Mutating a minibinder against the gliding motility lipoprotein GldH

The target is GldH from a Saprospirales bacterium.

Target sequence: MKYYIYIAAILFVFTISSCGPNIVYEQEHDLGKSWTYDESAEFAFKIFDPNQEYDVLLTVVHNPNFSHQNFYSNITTTFPTGEVFTDPLSIELANKMGSWLSSCNSKECTLRLLLRDDVKFKDVGEYKISFDQDTREAQLEGIQSLRLSLIEIKK

Starting binder sequence: KKKPDYYYDVIVRDANGRRRVVRYAVYYDDDDDGFPYVKIVAGFLFFAAFDDDDAEAYALEER

A model of the two together, with the target as the first chain:
Amino acid sequence: MKYYIYIAAILFVFTISSCGPNIVYEQEHDLGKSWTYDESAEFAFKIFDPNQEYDVLLTVVHNPNFSHQNFYSNITTTFPTGEVFTDPLSIELANKMGSWLSSCNSKECTLRLLLRDDVKFKDVGEYKISFDQDTREAQLEGIQSLRLSLIEIKK
Amino acid sequence: KKKPDYYYDVIVRDANGRRRVVRYAVYYDDDDDGFPYVKIVAGFLFFAAFDDDDAEAYALEER
């Protein structure tokens, strides 16, 4: 009798988890107290269907007392072919008026940055995307974590 | 897709020292979980190599 209760609870949890956006990759990199020049936030994912479109979402959690309105990151992509591209990006946390673009509570601010929408990955295989900070501070404090999410676009 | 509330341009340098303008679209939430979000709409070359249709995304020029 009590085993049926446990089985029903387990099945219930599984059915709830099937009702959301189709996130096919999600990983979080905890940067702790200080993000140094030599610490990379690396993400790796596999693409199976070159015609599937994705949203590529970067979620940045930062301290509410973060001392800048942005930070600079070099973003390095390694393709399944072995090709490597590095592009700099300014990740804007606040608008020109100094108000956060992120959603904050007393402990954390969360920024949602859509790096690309509706992107196809032409090469099948493993991709790597690395984030390195380049903000002219050898130890950048206040960036708590980066999360990279790939969300399938339904047809 | 919604129209952005405003655009925000930032000048960044690439590895060769050339300046690029990166354009961000800023969205304030109107009907979902209430999170504002930011989208890159031009000047970031990273994903242009995946799809020829986005080749214009890096066509923004220095002034």

All structures and binding outcomes here are predictions from computed complexes, not measurements.

The first candidate carries Leu45His, in the binder's third strand, where the leucine's backbone hydrogen-bonds to target Asp87. Leu45His is expected to leave binding about as it is. Histidine makes the same bond, probably because a backbone contact depends little on the side chain. The starting sequence remains the working design.

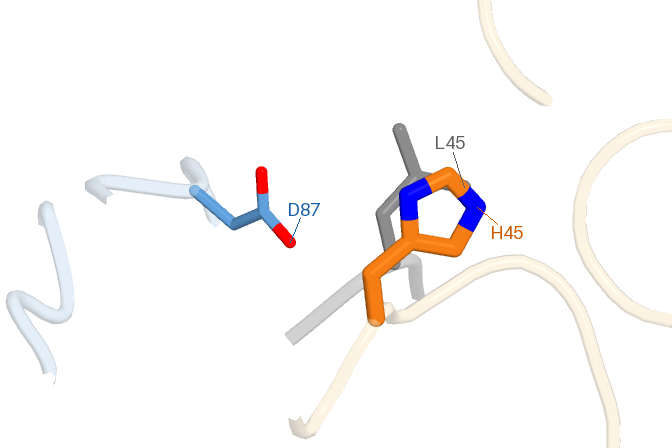
Leu45His beside target Asp87, with the old side chain gray, the new one orange and target residues blue. Here and below, any dashes link polar atoms that lie close in one sampled model; a bond that most other predictions lack is treated as absent in the text.

Next comes Tyr24Asn + Tyr37Glu. Tyr24, in the second strand, hydrogen-bonds to the backbone of target Ser90 and rests against target Glu92, while Tyr37, in the third, lies against target Arg112. For predicted binding, the pair is very harmful and is discarded. No reliable complex emerges. Asparagine may be too short to reach Ser90, and glutamate offers Arg112 an opposite charge but no ring to lie on; either loss could be responsible.

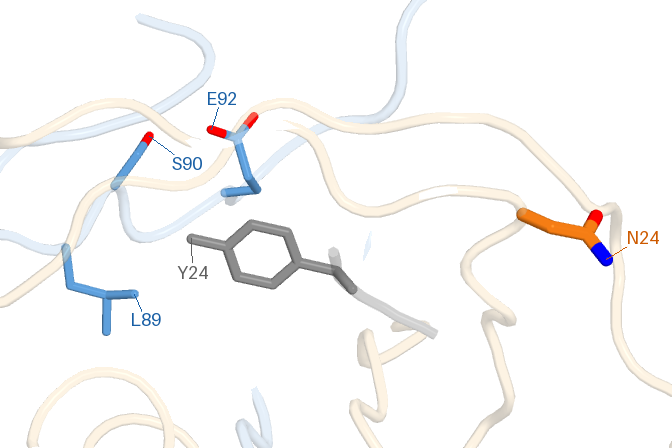
Tyr24Asn overlaid on the working design's pose, with target Leu89, Ser90 and Glu92.

Tyr8Trp + Arg13Lys + Phe44Leu alters the first and third strands. Tyr8 hydrogen-bonds to target Glu92 and leans on it and Lys96, Arg13 grazes target Pro88, and Phe44 contacts target Ile75, Asp87 and Leu89. These mutations largely spare predicted affinity and are not kept. Trp8 loses the hydrogen bond but extends over target Ala94 and Asn95, Lys13 still grazes Pro88, and Leu44 retains only Asp87. Binder Lys1 also pairs with target Asp117, so gains and losses may cancel.

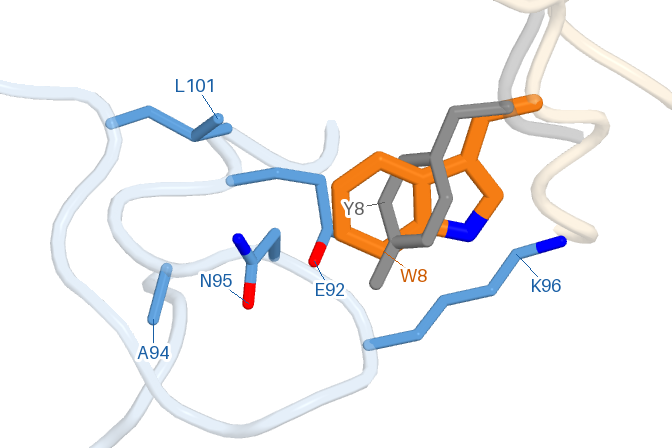
Tyr8Trp among target Glu92, Ala94, Asn95, Lys96 and Leu101.

Arg13Tyr + Tyr37Phe replaces the arginine near target Pro88 and the tyrosine against target Arg112. The model suggests that the pair leaves affinity lower than before, and it is dropped. The binder's placement is too uncertain to assign contacts. Tyr37 has now changed in both weakened candidates, so its hydroxyl may matter, but each carries another mutation that could be the cause.

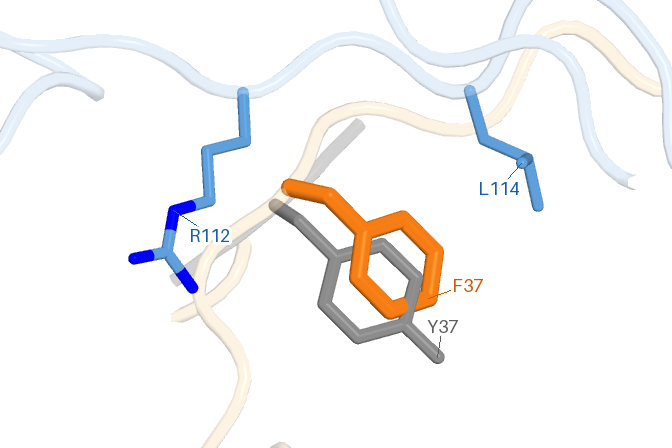
Tyr37Phe with target Arg112 and Leu114.

Lys1Arg changes the binder's N-terminal residue, which has no persistent contact with the target. In this binder, Lys1Arg makes little difference to predicted binding and is not adopted. The arginine forms a salt bridge with target Asp117, while binder Lys39 stops packing against that aspartate. An ion pair from a presumably mobile chain end may be worth little.

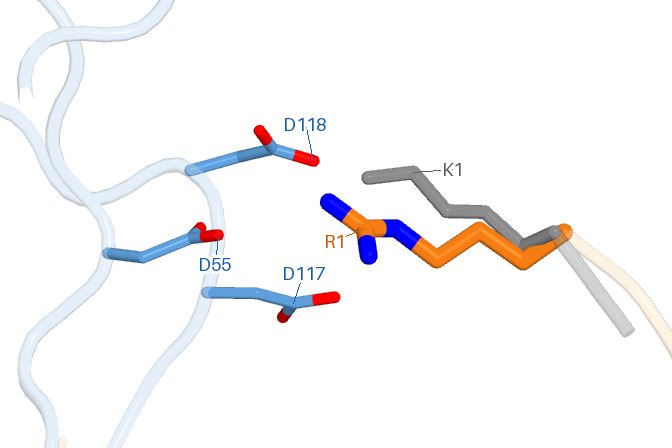
Lys1Arg with target Asp55, Asp117 and Asp118.

Tyr28Trp + Phe46Tyr changes two loop residues. Tyr28 brushes target Asn95 and Leu101, and Phe46 sits against target Ile75 and Ile129. The pair is expected to leave binding much as it is, so the working design stands. Trp28 finds no steady partner, Tyr46 moves to target Asp87, and binder Tyr8 trades target Lys96 for Leu101. The contacts do not explain why leaving the isoleucines costs so little.

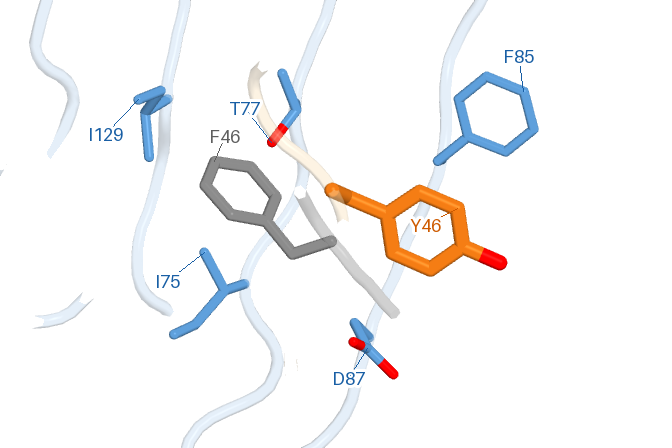
Phe46Tyr with target Ile75, Thr77, Phe85, Asp87 and Ile129.

Lys39Met lies in the third strand, where the lysine runs along target Leu114 and forms a salt bridge with target Asp117. For computed binding, Lys39Met is severely harmful and is rejected. The model can no longer place the binder with confidence. Methionine is similarly long and flexible but uncharged, which suggests that the positive charge is important. Its neighbors Val38 and Ile40 hydrogen-bond to the backbone of a target strand, and the salt bridge may help hold that pairing in register.

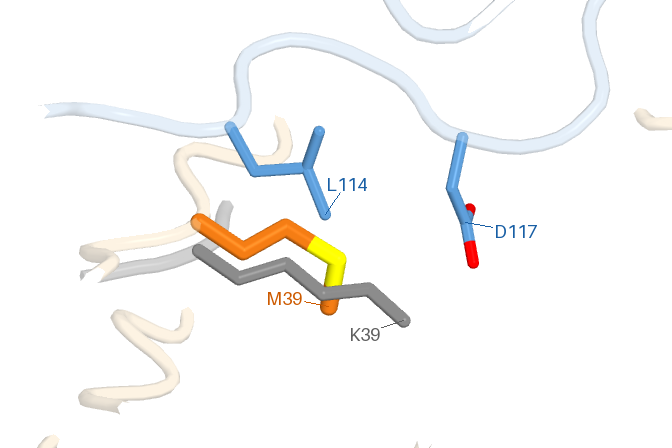
Lys39Met with target Leu114 and Asp117.

Pro36Ile sits in the loop before the third strand, where proline only skims target Leu101 and Arg112. The mutation essentially spares predicted affinity and is not carried forward. Isoleucine also comes near target Trp100 and Ser103, and binder Phe47 picks up target Thr77. The contacts at position 36 all remain glancing, so the added hydrophobic surface probably stays unburied.

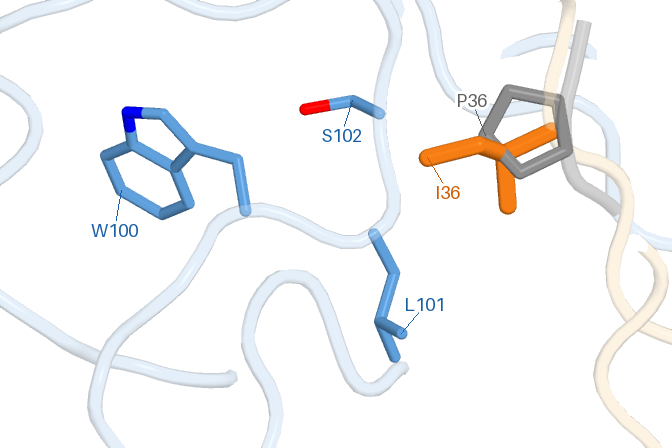
Pro36Ile with target Trp100, Leu101 and Ser102.

Tyr8Phe removes the hydroxyl from the first-strand tyrosine that hydrogen-bonds to target Glu92 and contacts Lys96. The model suggests that Tyr8Phe leaves affinity higher than before, and this candidate becomes the working design. The ring stays against Glu92 but now meets target Leu101 instead of Lys96. The hydrogen bond is evidently dispensable, as the tryptophan candidate also implied. A compact nonpolar ring may suit the leucine better, without the cost of pulling a hydroxyl out of water.

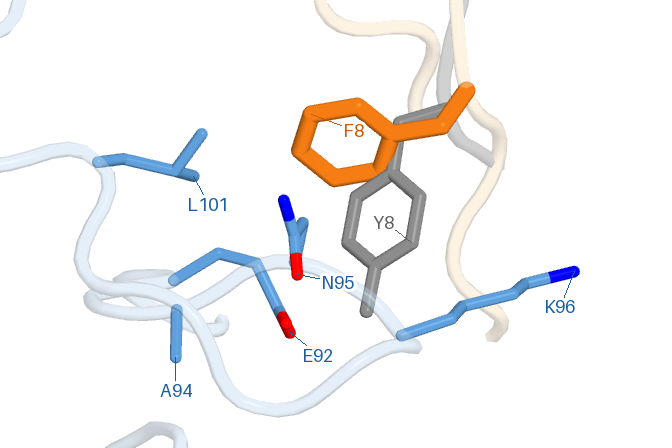
Tyr8Phe among target Glu92, Ala94, Asn95, Lys96 and Leu101.

Val10Lys + Val22Ile + Phe47Gly follows. Val10, in the first strand, touches target Glu92, and Val22, in the second, hardly reaches target Leu89. The loop residue Phe47 now lies among target Thr77, Phe79, Val119, Phe121 and Ile129. In this binder, the combination boosts predicted binding, and all three mutations enter the working design. Lys10 lies against Glu92, the larger Ile22 reaches Leu89, and the Gly47 backbone hydrogen-bonds to target Asp87. Binder Val12 gains target Tyr72 and Ser90, and Lys1 pairs with target Asp118. Glycine may let the loop resettle, since Phe46 now occupies the site around Ile129, but no single mutation can be credited.

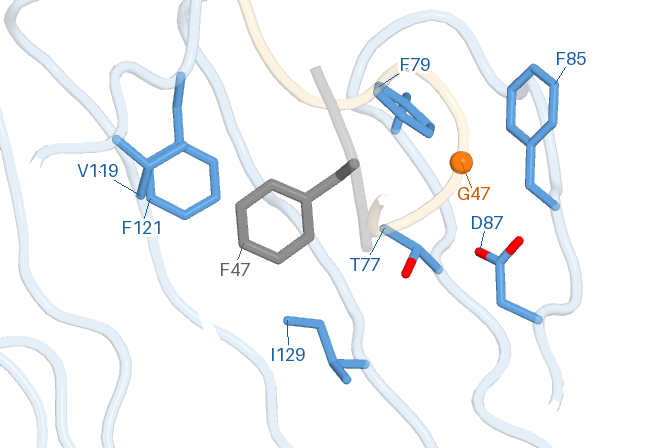
Phe47Gly with target Thr77, Phe79, Phe85, Asp87, Val119, Phe121 and Ile129.

Lys10Leu + Ala49Asp replaces the lysine against target Glu92 and a fourth-strand alanine against target Phe79. The pair is expected to leave binding roughly unchanged and is set aside. Leu10 still touches Glu92, suggesting that a charge is optional there, while Asp49 has no lasting contact. Binder Leu45 gains target Ile75 and Leu115, and the Phe46 backbone bonds to target Asp87, perhaps offsetting contacts lost by Val12 and Lys1.

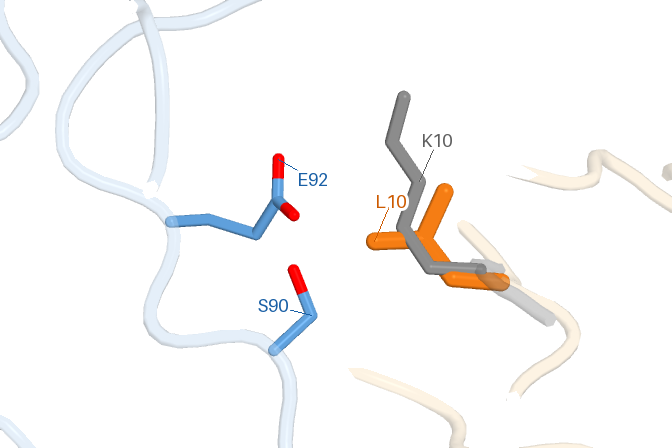
Lys10Leu with target Ser90 and Glu92.

Tyr28Val + Phe44Ile + Phe46Lys removes three aromatic rings. In the working design, Tyr28 hydrogen-bonds to target Asn95 and touches Leu101, Phe44 covers target Ile75, Asp87 and Leu89, and Phe46 nestles among target Val56, Leu115, Arg116 and Ile129. For predicted binding, the combination is harmful, and it is dropped. Val28 loses touch with the target, Ile44 only brushes Leu115, and Lys46 moves to target Phe85. A lysine plausibly suits neither the hydrophobic site nor its arginine, though any of these losses may contribute.

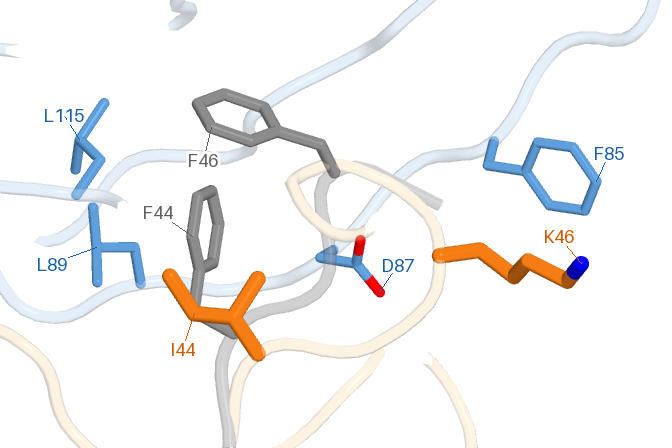
Phe46Lys + Phe44Ile, with the earlier binder overlaid on the new pose, near target Phe85, Asp87, Leu89 and Leu115.

Lys10Arg lengthens the basic side chain lying against target Glu92. The mutation leaves predicted affinity nearly untouched, and lysine stays. Arginine keeps the packing and adds a salt bridge to Glu92. The pair may be exposed enough that water competes for both charges, which would also fit the tolerance of leucine here.

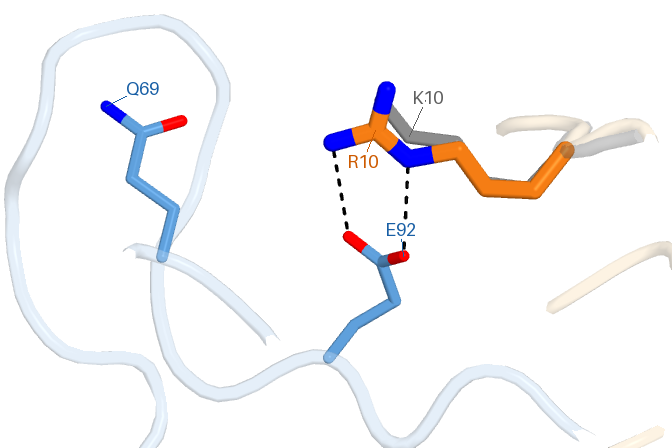
Lys10Arg with target Gln69 and Glu92.

In Lys1Glu + Asp14Glu + Ile22Val, the original residues pair with target Asp118, touch target Pro88 from the first strand and contact target Leu89, respectively. The model suggests that affinity stays about where it was, and none of the mutations is kept. Glu1 disengages, Glu14 retains Pro88, and Val22 scarcely reaches Leu89. Binder Arg20 loses a salt bridge to target Asp87, and Val12 and Phe44 shed some packing. New contacts from Leu45 to target Ile75 and Leu115, and from the Phe46 backbone to Asp87, may compensate.

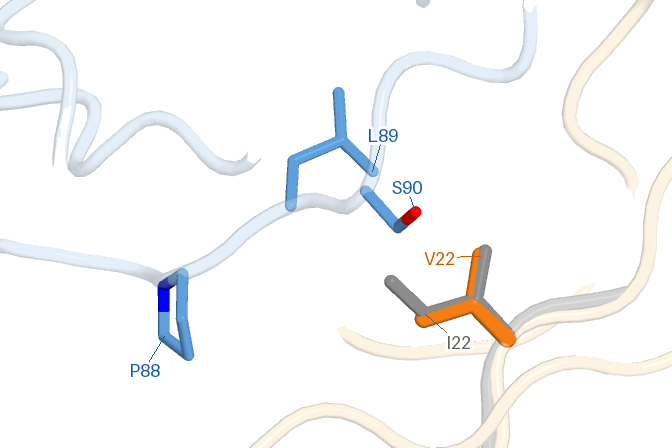
Ile22Val with target Pro88, Leu89 and Ser90.

Ile40Phe + Gly47Pro alters two residues with backbone bonds to the target. Ile40 pairs with target Leu114 and fits its side chain among Leu89, Leu113 and Leu115, while Gly47 bonds to target Asp87. In this binder, the pair sharply reduces predicted binding and is rejected. No dependable pose is found. Phenylalanine may be too bulky for the leucine cluster, and proline restricts the loop and has no amide hydrogen to donate. Either could be enough.

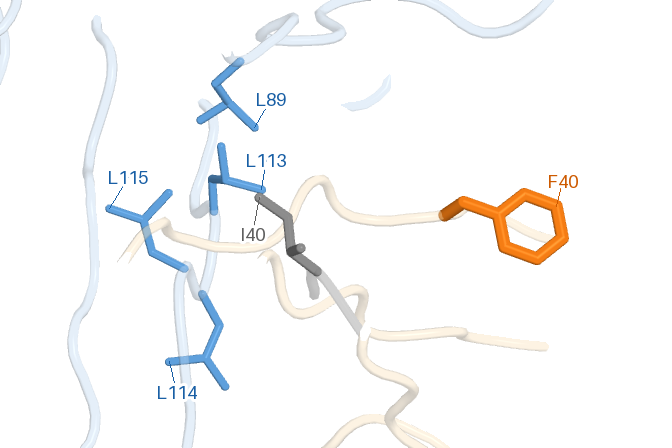
Ile40Phe overlaid on the working design's pose, with target Leu89, Leu113, Leu114 and Leu115.

Phe35Lys + Asp52Asn changes loop residues that each face a target arginine: Phe35 lies against Arg112, and Asp52 forms a salt bridge with Arg116. The pair is expected to improve binding, and both mutations join the working design. Lys35 only grazes Arg112, and Asn52 hydrogen-bonds to target Asp117. Binder Leu45 gains target Leu115 and the Phe46 backbone bonds to target Asp87, while Phe44 and Lys1 lose contacts. A neutral amide may sit more comfortably than a carboxylate beside Asp117, but the contacts do not say which mutation helps.

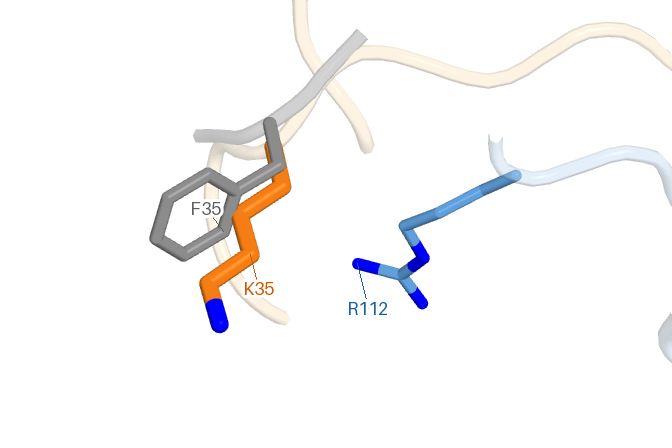
Phe35Lys with target Arg112.

Lys10Arg + Phe46Met revisits the lysine against target Glu92 and the ring among target Val56, Leu115, Arg116 and Ile129. For modeled binding, the pair is harmful, so the working design is unchanged. Arg10 again forms its salt bridge. Met46 keeps the backbone bond to target Asp87 but loses Val56 and Leu115; binder Leu45 and Asn52 also lose their partners, although Phe44 and Lys1 regain theirs. Since Lys10Arg alone was neutral earlier, methionine is the likelier cause.

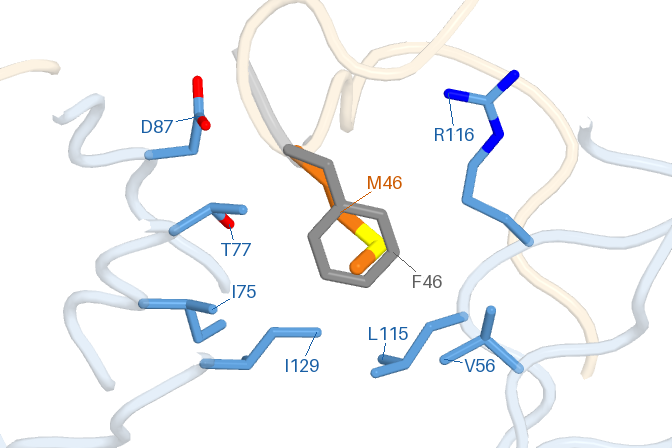
Phe46Met with target Val56, Ile75, Thr77, Asp87, Leu115, Arg116 and Ile129.

Ile22Val + Phe46Met shortens the isoleucine against target Leu89 and replaces the same ring. These mutations compromise predicted affinity and are discarded. Val22 falls back from Leu89, Met46 again misses target Val56 and Leu115, and binder Leu45 and Asn52 again disengage. Ile22Val was tolerated in an earlier combination, so the repeated pattern suggests that methionine underfills this site, although it is never tested alone. Tyrosine was tolerated at position 46, but it too is aromatic, and the loop then sat differently.

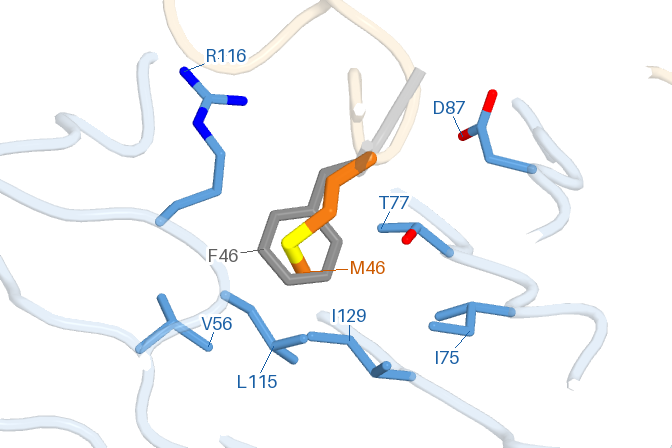
Phe46Met near target Val56, Ile75, Thr77, Asp87, Leu115, Arg116 and Ile129.

The best design overall carries Tyr8Phe + Val10Lys + Val22Ile + Phe35Lys + Phe47Gly + Asp52Asn. Its interface is modeled with confidence, and it is predicted to bind far better than the starting binder.

Final binder sequence: KKKPDYYFDKIVRDANGRRRVIRYAVYYDDDDDGKPYVKIVAGFLFGAAFDNDDAEAYALEER

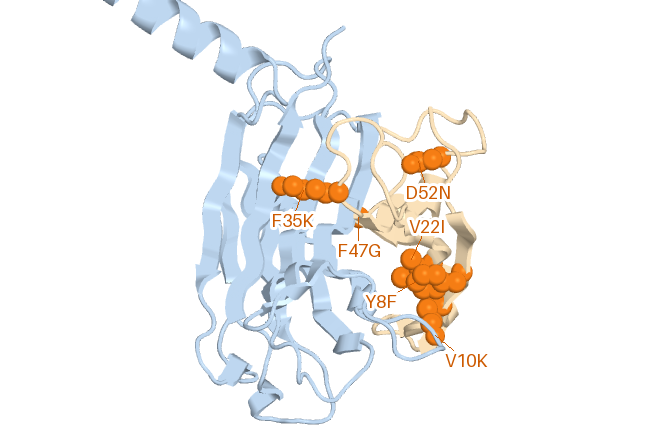
The final complex, with the target pale blue, the binder pale orange and side chains that differ from the start as orange spheres.

Against GldH, the predictions favor an interface built on strand pairing, with the backbones of binder Val38 and Ile40 bonded to target Arg112 and Leu114. Their branched aliphatic side chains meet the target's leucines, and between them Lys39 supplies a positive charge for target Asp117, the clearest single requirement. On one flank, the predictions favor phenylalanine at binder position 8 against target Leu101, with Tyr24 and Tyr37 retained against target Ser90 and Arg112. On the other, they favor Phe46 among target Val56, Leu115 and Ile129, followed by a glycine whose backbone reaches target Asp87. Ile22 against target Leu89 and Asn52 beside target Asp117 also belong to improved candidates, though neither is isolated.

Binder positions 1, 10 and 36 appear tolerant, and extra salt bridges from positions 1 and 10 bring no predicted gain. The predictions argue against removing the charge at position 39 and, less certainly because these mutations come in groups, against replacing Tyr24 or Tyr37, enlarging Ile40, putting methionine or lysine at position 46, or placing proline at position 47.